Student: The target is an ABATE domain-containing protein from Actinomycetes: MDDGAAMPAAARLIRDFVNTVEPQIDHETLTSADHLRDWFVERQLMPAGTQLGPADLDLAVTVREGLRAVLLGHAG

The starting nanobody, numbered sequentially along its chain, is: QVQLVESGGGLVRTGGSLRLSCAASGSITRIFIAKWYRQAPGLQREWIATILDGPLKFYASSVEGRFTGSRENEETVYLYLNNLEPEDTAVYYCEVDDSDSDESYWGQGTQVTVSS

Tutor: All structures and binding outcomes here come from computer predictions, not measurements.

Student: The first step makes K35N and D100L in the binder. K35, in CDR1, hydrogen-bonds to the backbone of target Q44, and D100, in CDR3, grazes target P8. How does this compare with the start?

Tutor: It probably underperforms by a wide margin. No reliable complex emerges, so there are no new contacts to interpret, and neither substitution can be singled out.

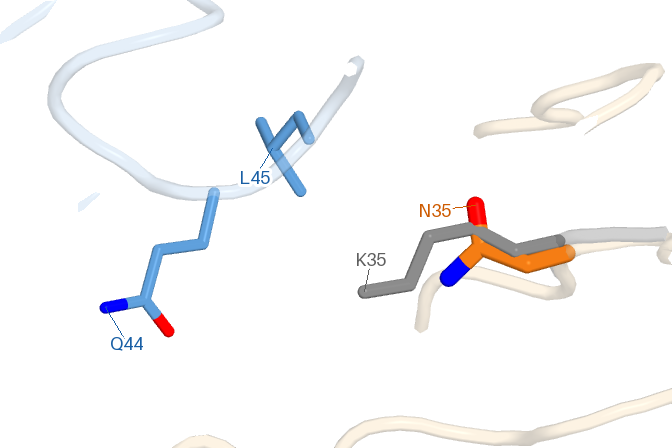
K35N overlaid on the starting pose near target Q44 and L45, with the old side chain gray, the new one orange and target residues blue. Dashes in these pictures mark polar contacts in a single prediction; the description keeps to bonds found in a majority of the models.

Student: Next come F32I, P55Y and K57D. F32 rests on target A10 and L13. In CDR2, P55 touches target V63 and K57 has no stable partner. What is the binding outcome?

Tutor: Predicted binding is impaired. I32 keeps target A10 but loses L13, Y55 still touches V63, and D57 stays unengaged. The smaller side chain at 32 may cover the helix less well, though it isn't tested alone.

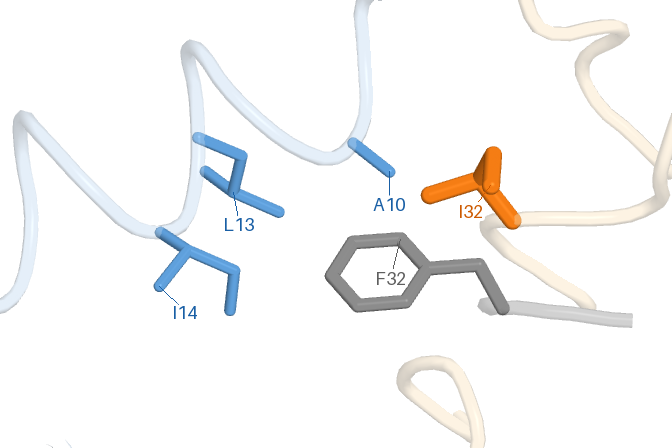
F32I beside target A10, L13 and I14.

Student: Do D53F, G54L and P55G sacrifice binding strength? Of these CDR2 residues, only P55 has a steady contact, with target V63.

Tutor: No, predicted strength improves, and this becomes the baseline. F53 lies against target L13, I14, F17, V63 and L67, L54 meets V63 and L67, and G55 brushes L59. Covering this hydrophobic helical surface plausibly helps, and glycine may let the loop adjust, but the credit belongs to the set.

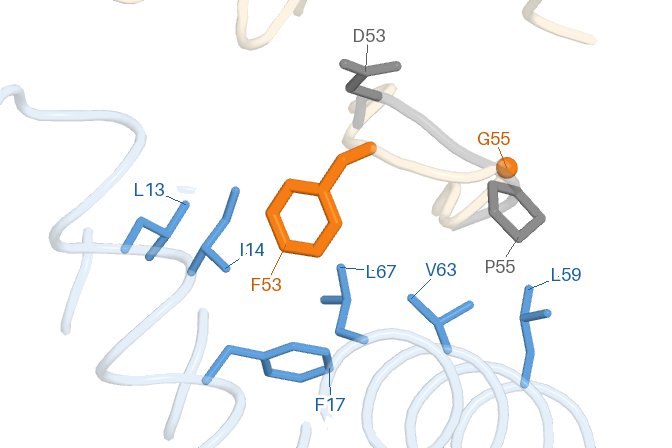
D53F and P55G with target L13, I14, F17, L59, V63 and L67.

Student: How does L52F fare? Binder L52 sits against target F40.

Tutor: It probably falls short of the baseline. F52 keeps target F40 and adds L13 and L45, so extra contacts don't guarantee a gain. Perhaps the ring crowds a space that suits leucine.

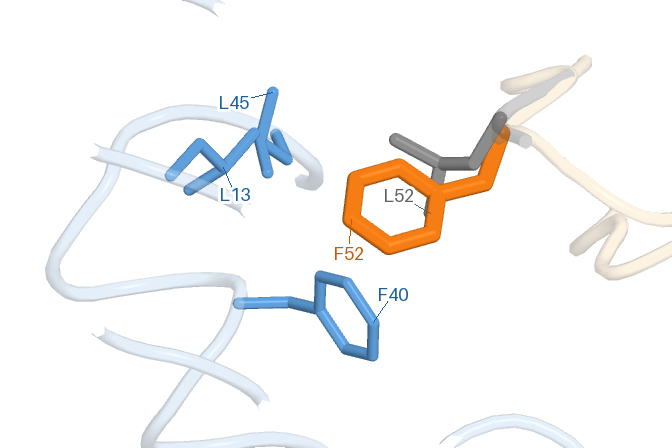
L52F among target L13, F40 and L45.

Student: What about E103D, at a CDR3 position with no lasting target contact?

Tutor: Predicted binding is essentially unchanged, so the baseline stands. D103 also stays clear of the target and keeps the same charge.

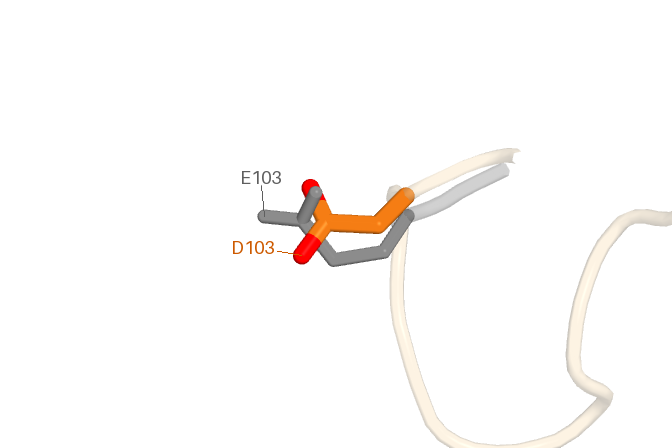
E103D, with no target residue close enough to draw.

Student: Binder L52 touches target F40, and D102 forms a salt bridge with target R12. Do L52R and D102Q cost strength?

Tutor: Yes, the predicted loss is large, and the complex can't be placed with confidence. Putting a charge in a hydrophobic site could be responsible, as could removing the salt bridge.

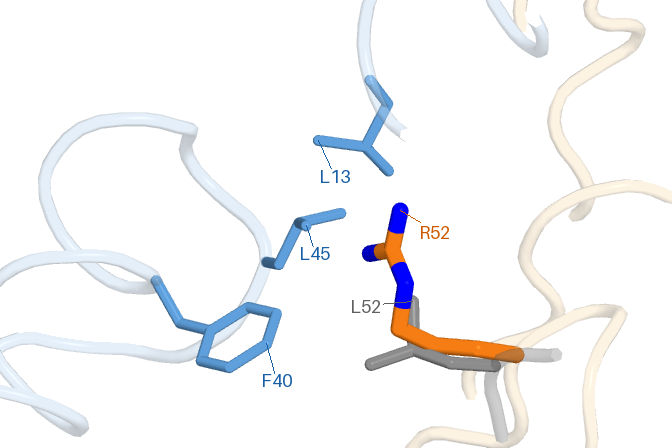
L52R overlaid on the baseline pose near target L13, F40 and L45.

Student: Now take L56D, S99G and S101D. L56 contacts target F17, L59 and A60. In CDR3, S99 makes a backbone-to-backbone hydrogen bond with target A10, and S101 skims A9.

Tutor: This probably underperforms the baseline. Binder D56 touches target L59 and V63 but loses F17 and A60. G99 bonds to the backbones of A9 and A10, and D101 still skims A9. Binder F53 also loses target V63, and binder F58 loses target L36 and L52. I suspect the carboxylate at 56 unsettles CDR2's hydrophobic packing.

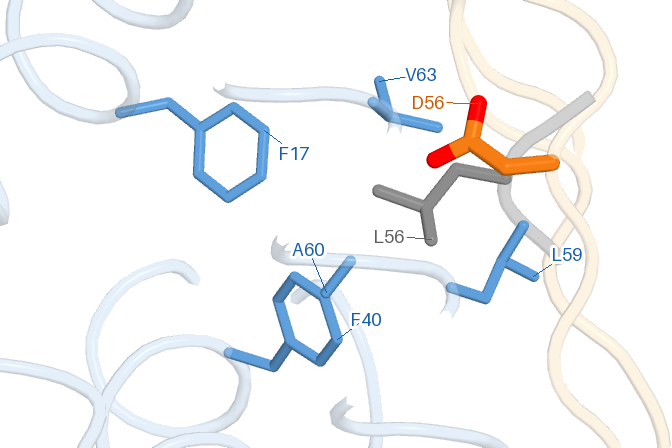
L56D with target F17, F40, L59, A60 and V63.

Student: What does F58D do? This CDR2 ring nestles among target L36, F40, M46, L52 and D56.

Tutor: Predicted binding is severely impaired, with no dependable pose. Aspartate would leave a largely hydrophobic pocket unfilled and bring negative charge near target D56.

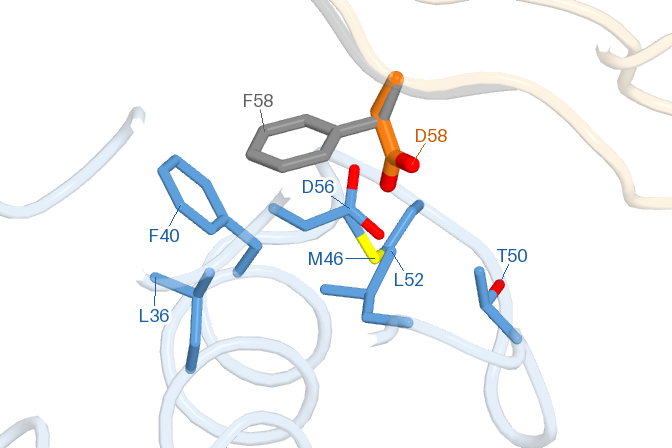
F58D overlaid on the baseline pose among target L36, F40, M46, T50, L52 and D56.

Student: Does F53A sacrifice strength? F53 covers target L13, I14, F17, V63 and L67.

Tutor: No, predicted strength is about preserved, though the baseline keeps F53. A53 makes no steady contact, binder L54 shifts from target V63 to I14, and F58 loses target L36. Leucine may partly compensate. Despite its broad contact, the ring at 53 appears dispensable here.

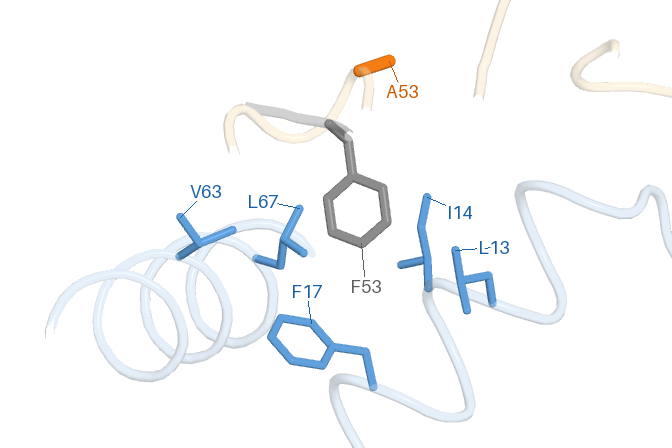
F53A facing target L13, I14, F17, V63 and L67.

Student: How does F58L compare, in the pocket of target L36, F40, M46, L52 and D56?

Tutor: It probably does worse than the baseline. L58 retains only target F40 and M46, and binder S99 loses its backbone bond to A10. Leucine is tolerated better than aspartate, but seems too small to fill the site.

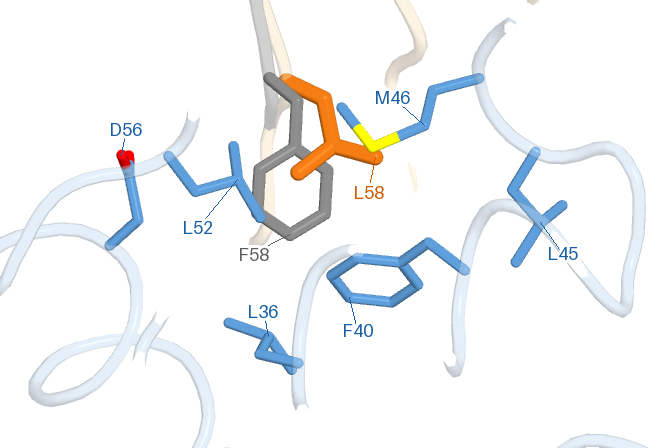
F58L with target L36, F40, L45, M46, L52 and D56.

Student: Then come T50N and F53Y. Binder T50, in CDR2, hydrogen-bonds to the backbone of target L45, and F53 lies on the patch around F17. What happens?

Tutor: Predicted binding drops sharply, and no trustworthy pose results. Asparagine might fit poorly, or tyrosine's hydroxyl might be awkward on a nonpolar surface. This step can't separate the two.

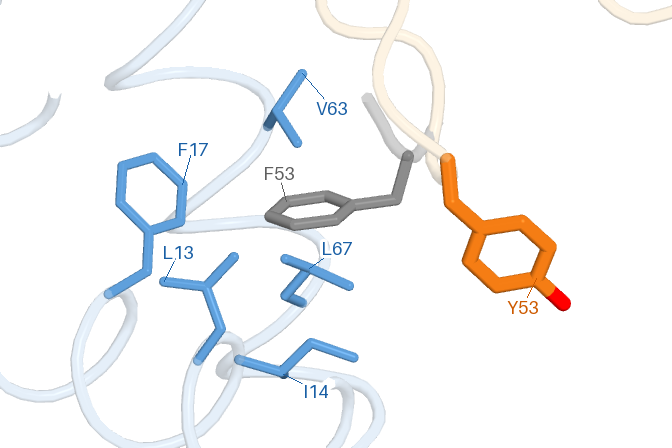
F53Y near target L13, I14, F17, V63 and L67.

Student: Do F53G and F58I give up strength? They replace the rings beside target F17 and F40, respectively.

Tutor: Yes, a great deal in the prediction, and the placement is uncertain. Since alanine is tolerated at 53 while leucine hurts at 58, F58I is the likelier cause, though glycine could also loosen the loop.

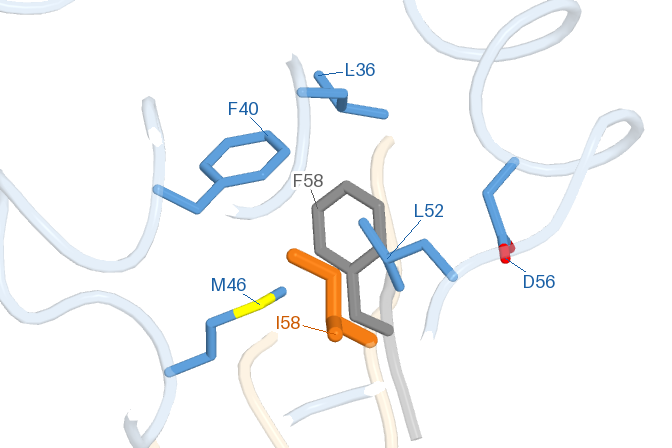
F58I among target L36, F40, M46, L52 and D56.

Student: Consider T50F, F53L and L54E. Binder T50 bonds to target L45, F53 spans the F17 patch, and L54 touches V63 and L67.

Tutor: This probably trails the baseline badly. F50 leans on target F40 and L45 without the hydrogen bond, L53 reaches only L67, and E54 finds no partner. Binder L52 moves from target F40 to L13, binder L56 trades L59 for V63, and F58 loses target L52. Bulk at 50 may displace CDR2, while glutamate is ill suited to the hydrophobic patch.

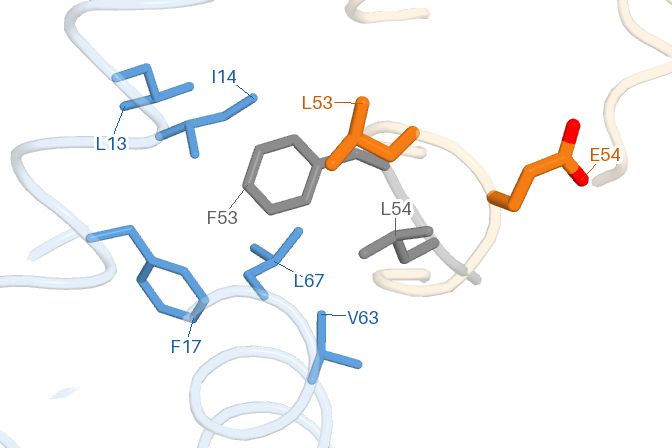
F53L and L54E with target L13, I14, F17, V63 and L67.

Student: What results from T50D and S101E? Again binder T50 has its bond to target L45, and S101 only grazes A9.

Tutor: Predicted binding is about the same, and neither substitution is kept. D50 lightly touches target L45 and M46, and E101 grazes A9. The threonine's hydrogen bond therefore looks nonessential.

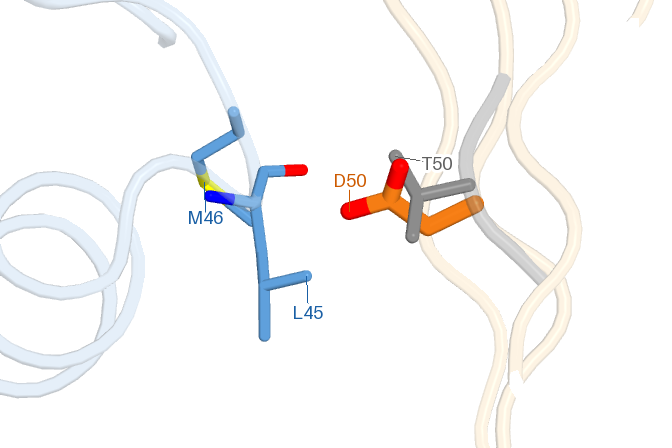
T50D beside target L45 and M46.

Student: Do K35L and D98F sacrifice strength? K35 bonds to the backbone of target Q44, while D98, in CDR3, has no steady contact.

Tutor: No, predicted strength rises, and both enter the baseline. L35 settles against target L45, F98 has no stable partner, and S99 loses its backbone bond to A10. Leucine may suit this hydrophobic loop better than a charged lysine, but an indirect contribution from D98F can't be excluded.

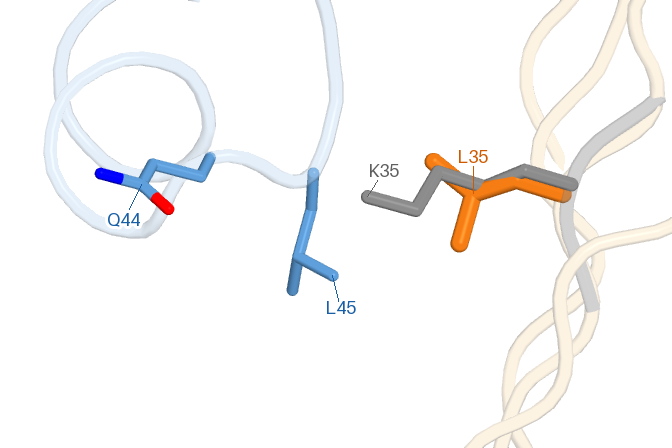
K35L beside target Q44 and L45.

Student: How about F53W, F58Y and D102M? F53 now touches target F17, V63 and L67, F58 occupies its pocket by F40, and D102 hydrogen-bonds to the backbone of A9.

Tutor: This probably performs far below the baseline, with no credible pose. The larger side chains at 53 and 58 may not fit, and methionine can't make aspartate's hydrogen bond. Any of these could matter.

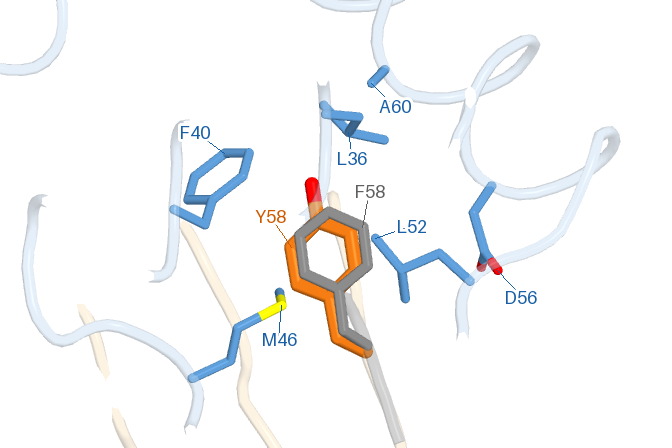
F58Y overlaid on the baseline pose among target L36, F40, M46, L52, D56 and A60.

Student: What is the effect of S99W? S99 now just brushes target P8 and A10.

Tutor: Predicted binding improves, so W99 joins the baseline. It lies against target A10, and binder D102 gains packing against A9. The broad indole probably covers the start of this helix better than serine can.

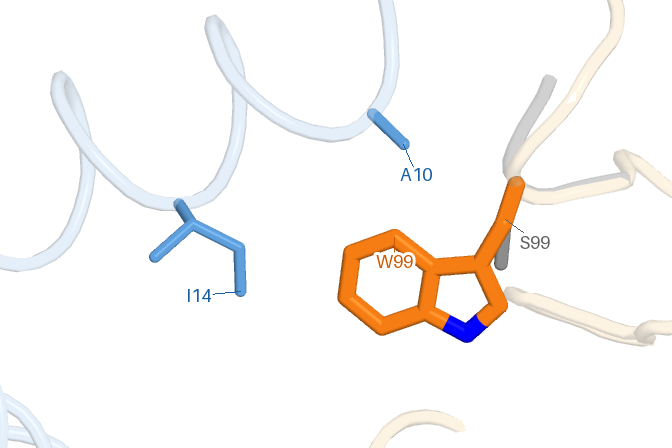
S99W near target A10 and I14.

Student: Do F32L, F58V and W99E cost strength? F32 contacts target A10, L13 and I14, F58 sits in the F40 pocket, and W99 covers A10.

Tutor: Yes, the predicted cost is heavy, and no convincing complex forms. Each substitution removes an aromatic ring from a mostly nonpolar surface. That fits the earlier results at 58 and 99, without showing which loss dominates.

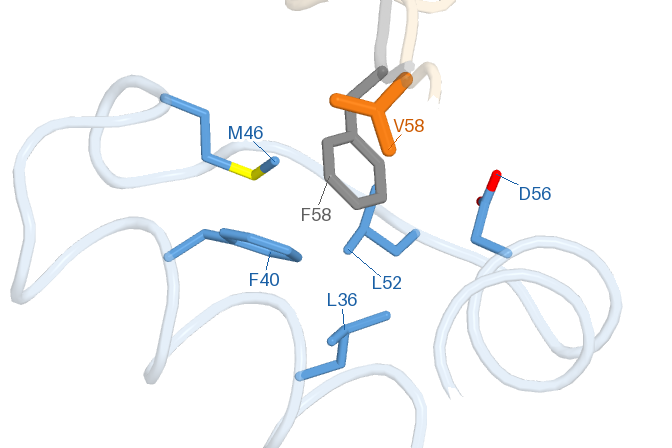
F58V among target L36, F40, M46, L52 and D56.

Student: How do F53D and F98D compare? F53 touches target I14, F17, V63 and L67, and F98 grazes A10.

Tutor: They probably underperform the baseline greatly. Neither aspartate holds a contact. Binder L54 swaps target V63 for I14, W99 gains backbone bonds to A9 and A10, and D102 loses its hold on A9. Since alanine is tolerated at 53, charge beside the hydrophobic patch may matter more than the missing ring, though F98D could contribute.

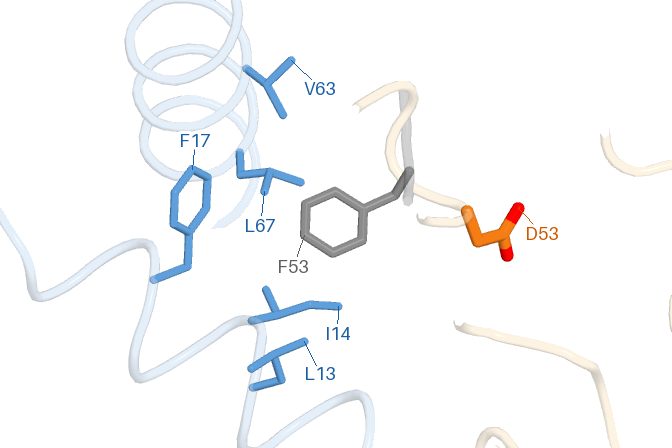
F53D facing target L13, I14, F17, V63 and L67.

Student: Which design is best overall?

Tutor: The one carrying K35L, D53F, G54L, P55G, D98F and S99W. It is predicted to bind far better than the start, with a confidently modelled interface.

Its sequence is: QVQLVESGGGLVRTGGSLRLSCAASGSITRIFIALWYRQAPGLQREWIATILFLGLKFYASSVEGRFTGSRENEETVYLYLNNLEPEDTAVYYCEVDFWDSDESYWGQGTQVTVSS

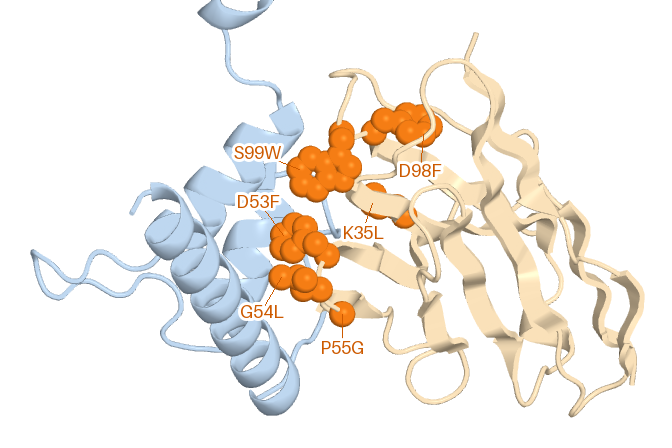
The final complex, with the target pale blue, the binder pale orange and side chains that differ from the start as orange spheres.

Student: So what does this target want from a binder?

Tutor: The predictions favor well-fitted hydrophobic coverage, led by CDR2. The clearest preference is phenylalanine at binder 58, in the pocket of target L36, F40, M46 and L52. Every variant replacing it fares worse. Leucine suits binder 52, against target F40, and appears to suit 56, against F17, L59 and A60. Nonpolar residues at 53 and 54 cover the area around target V63 and L67, although 53 needn't be large.

Around that core, the favored design sets F32 and W99 against the helix bearing target A10, with D102 bonding to the backbone of A9. Binder I33, L35 and framework W47 cover the target loop from L45 to T50. Binder 50 accepts threonine or aspartate, and 103 accepts either acid.

The predictions argue against shrinking 58, enlarging 52, or putting charge into the hydrophobic contacts of CDR2, though the charge evidence comes mostly from combined substitutions. They appear to reward fit more than sheer extent of contact.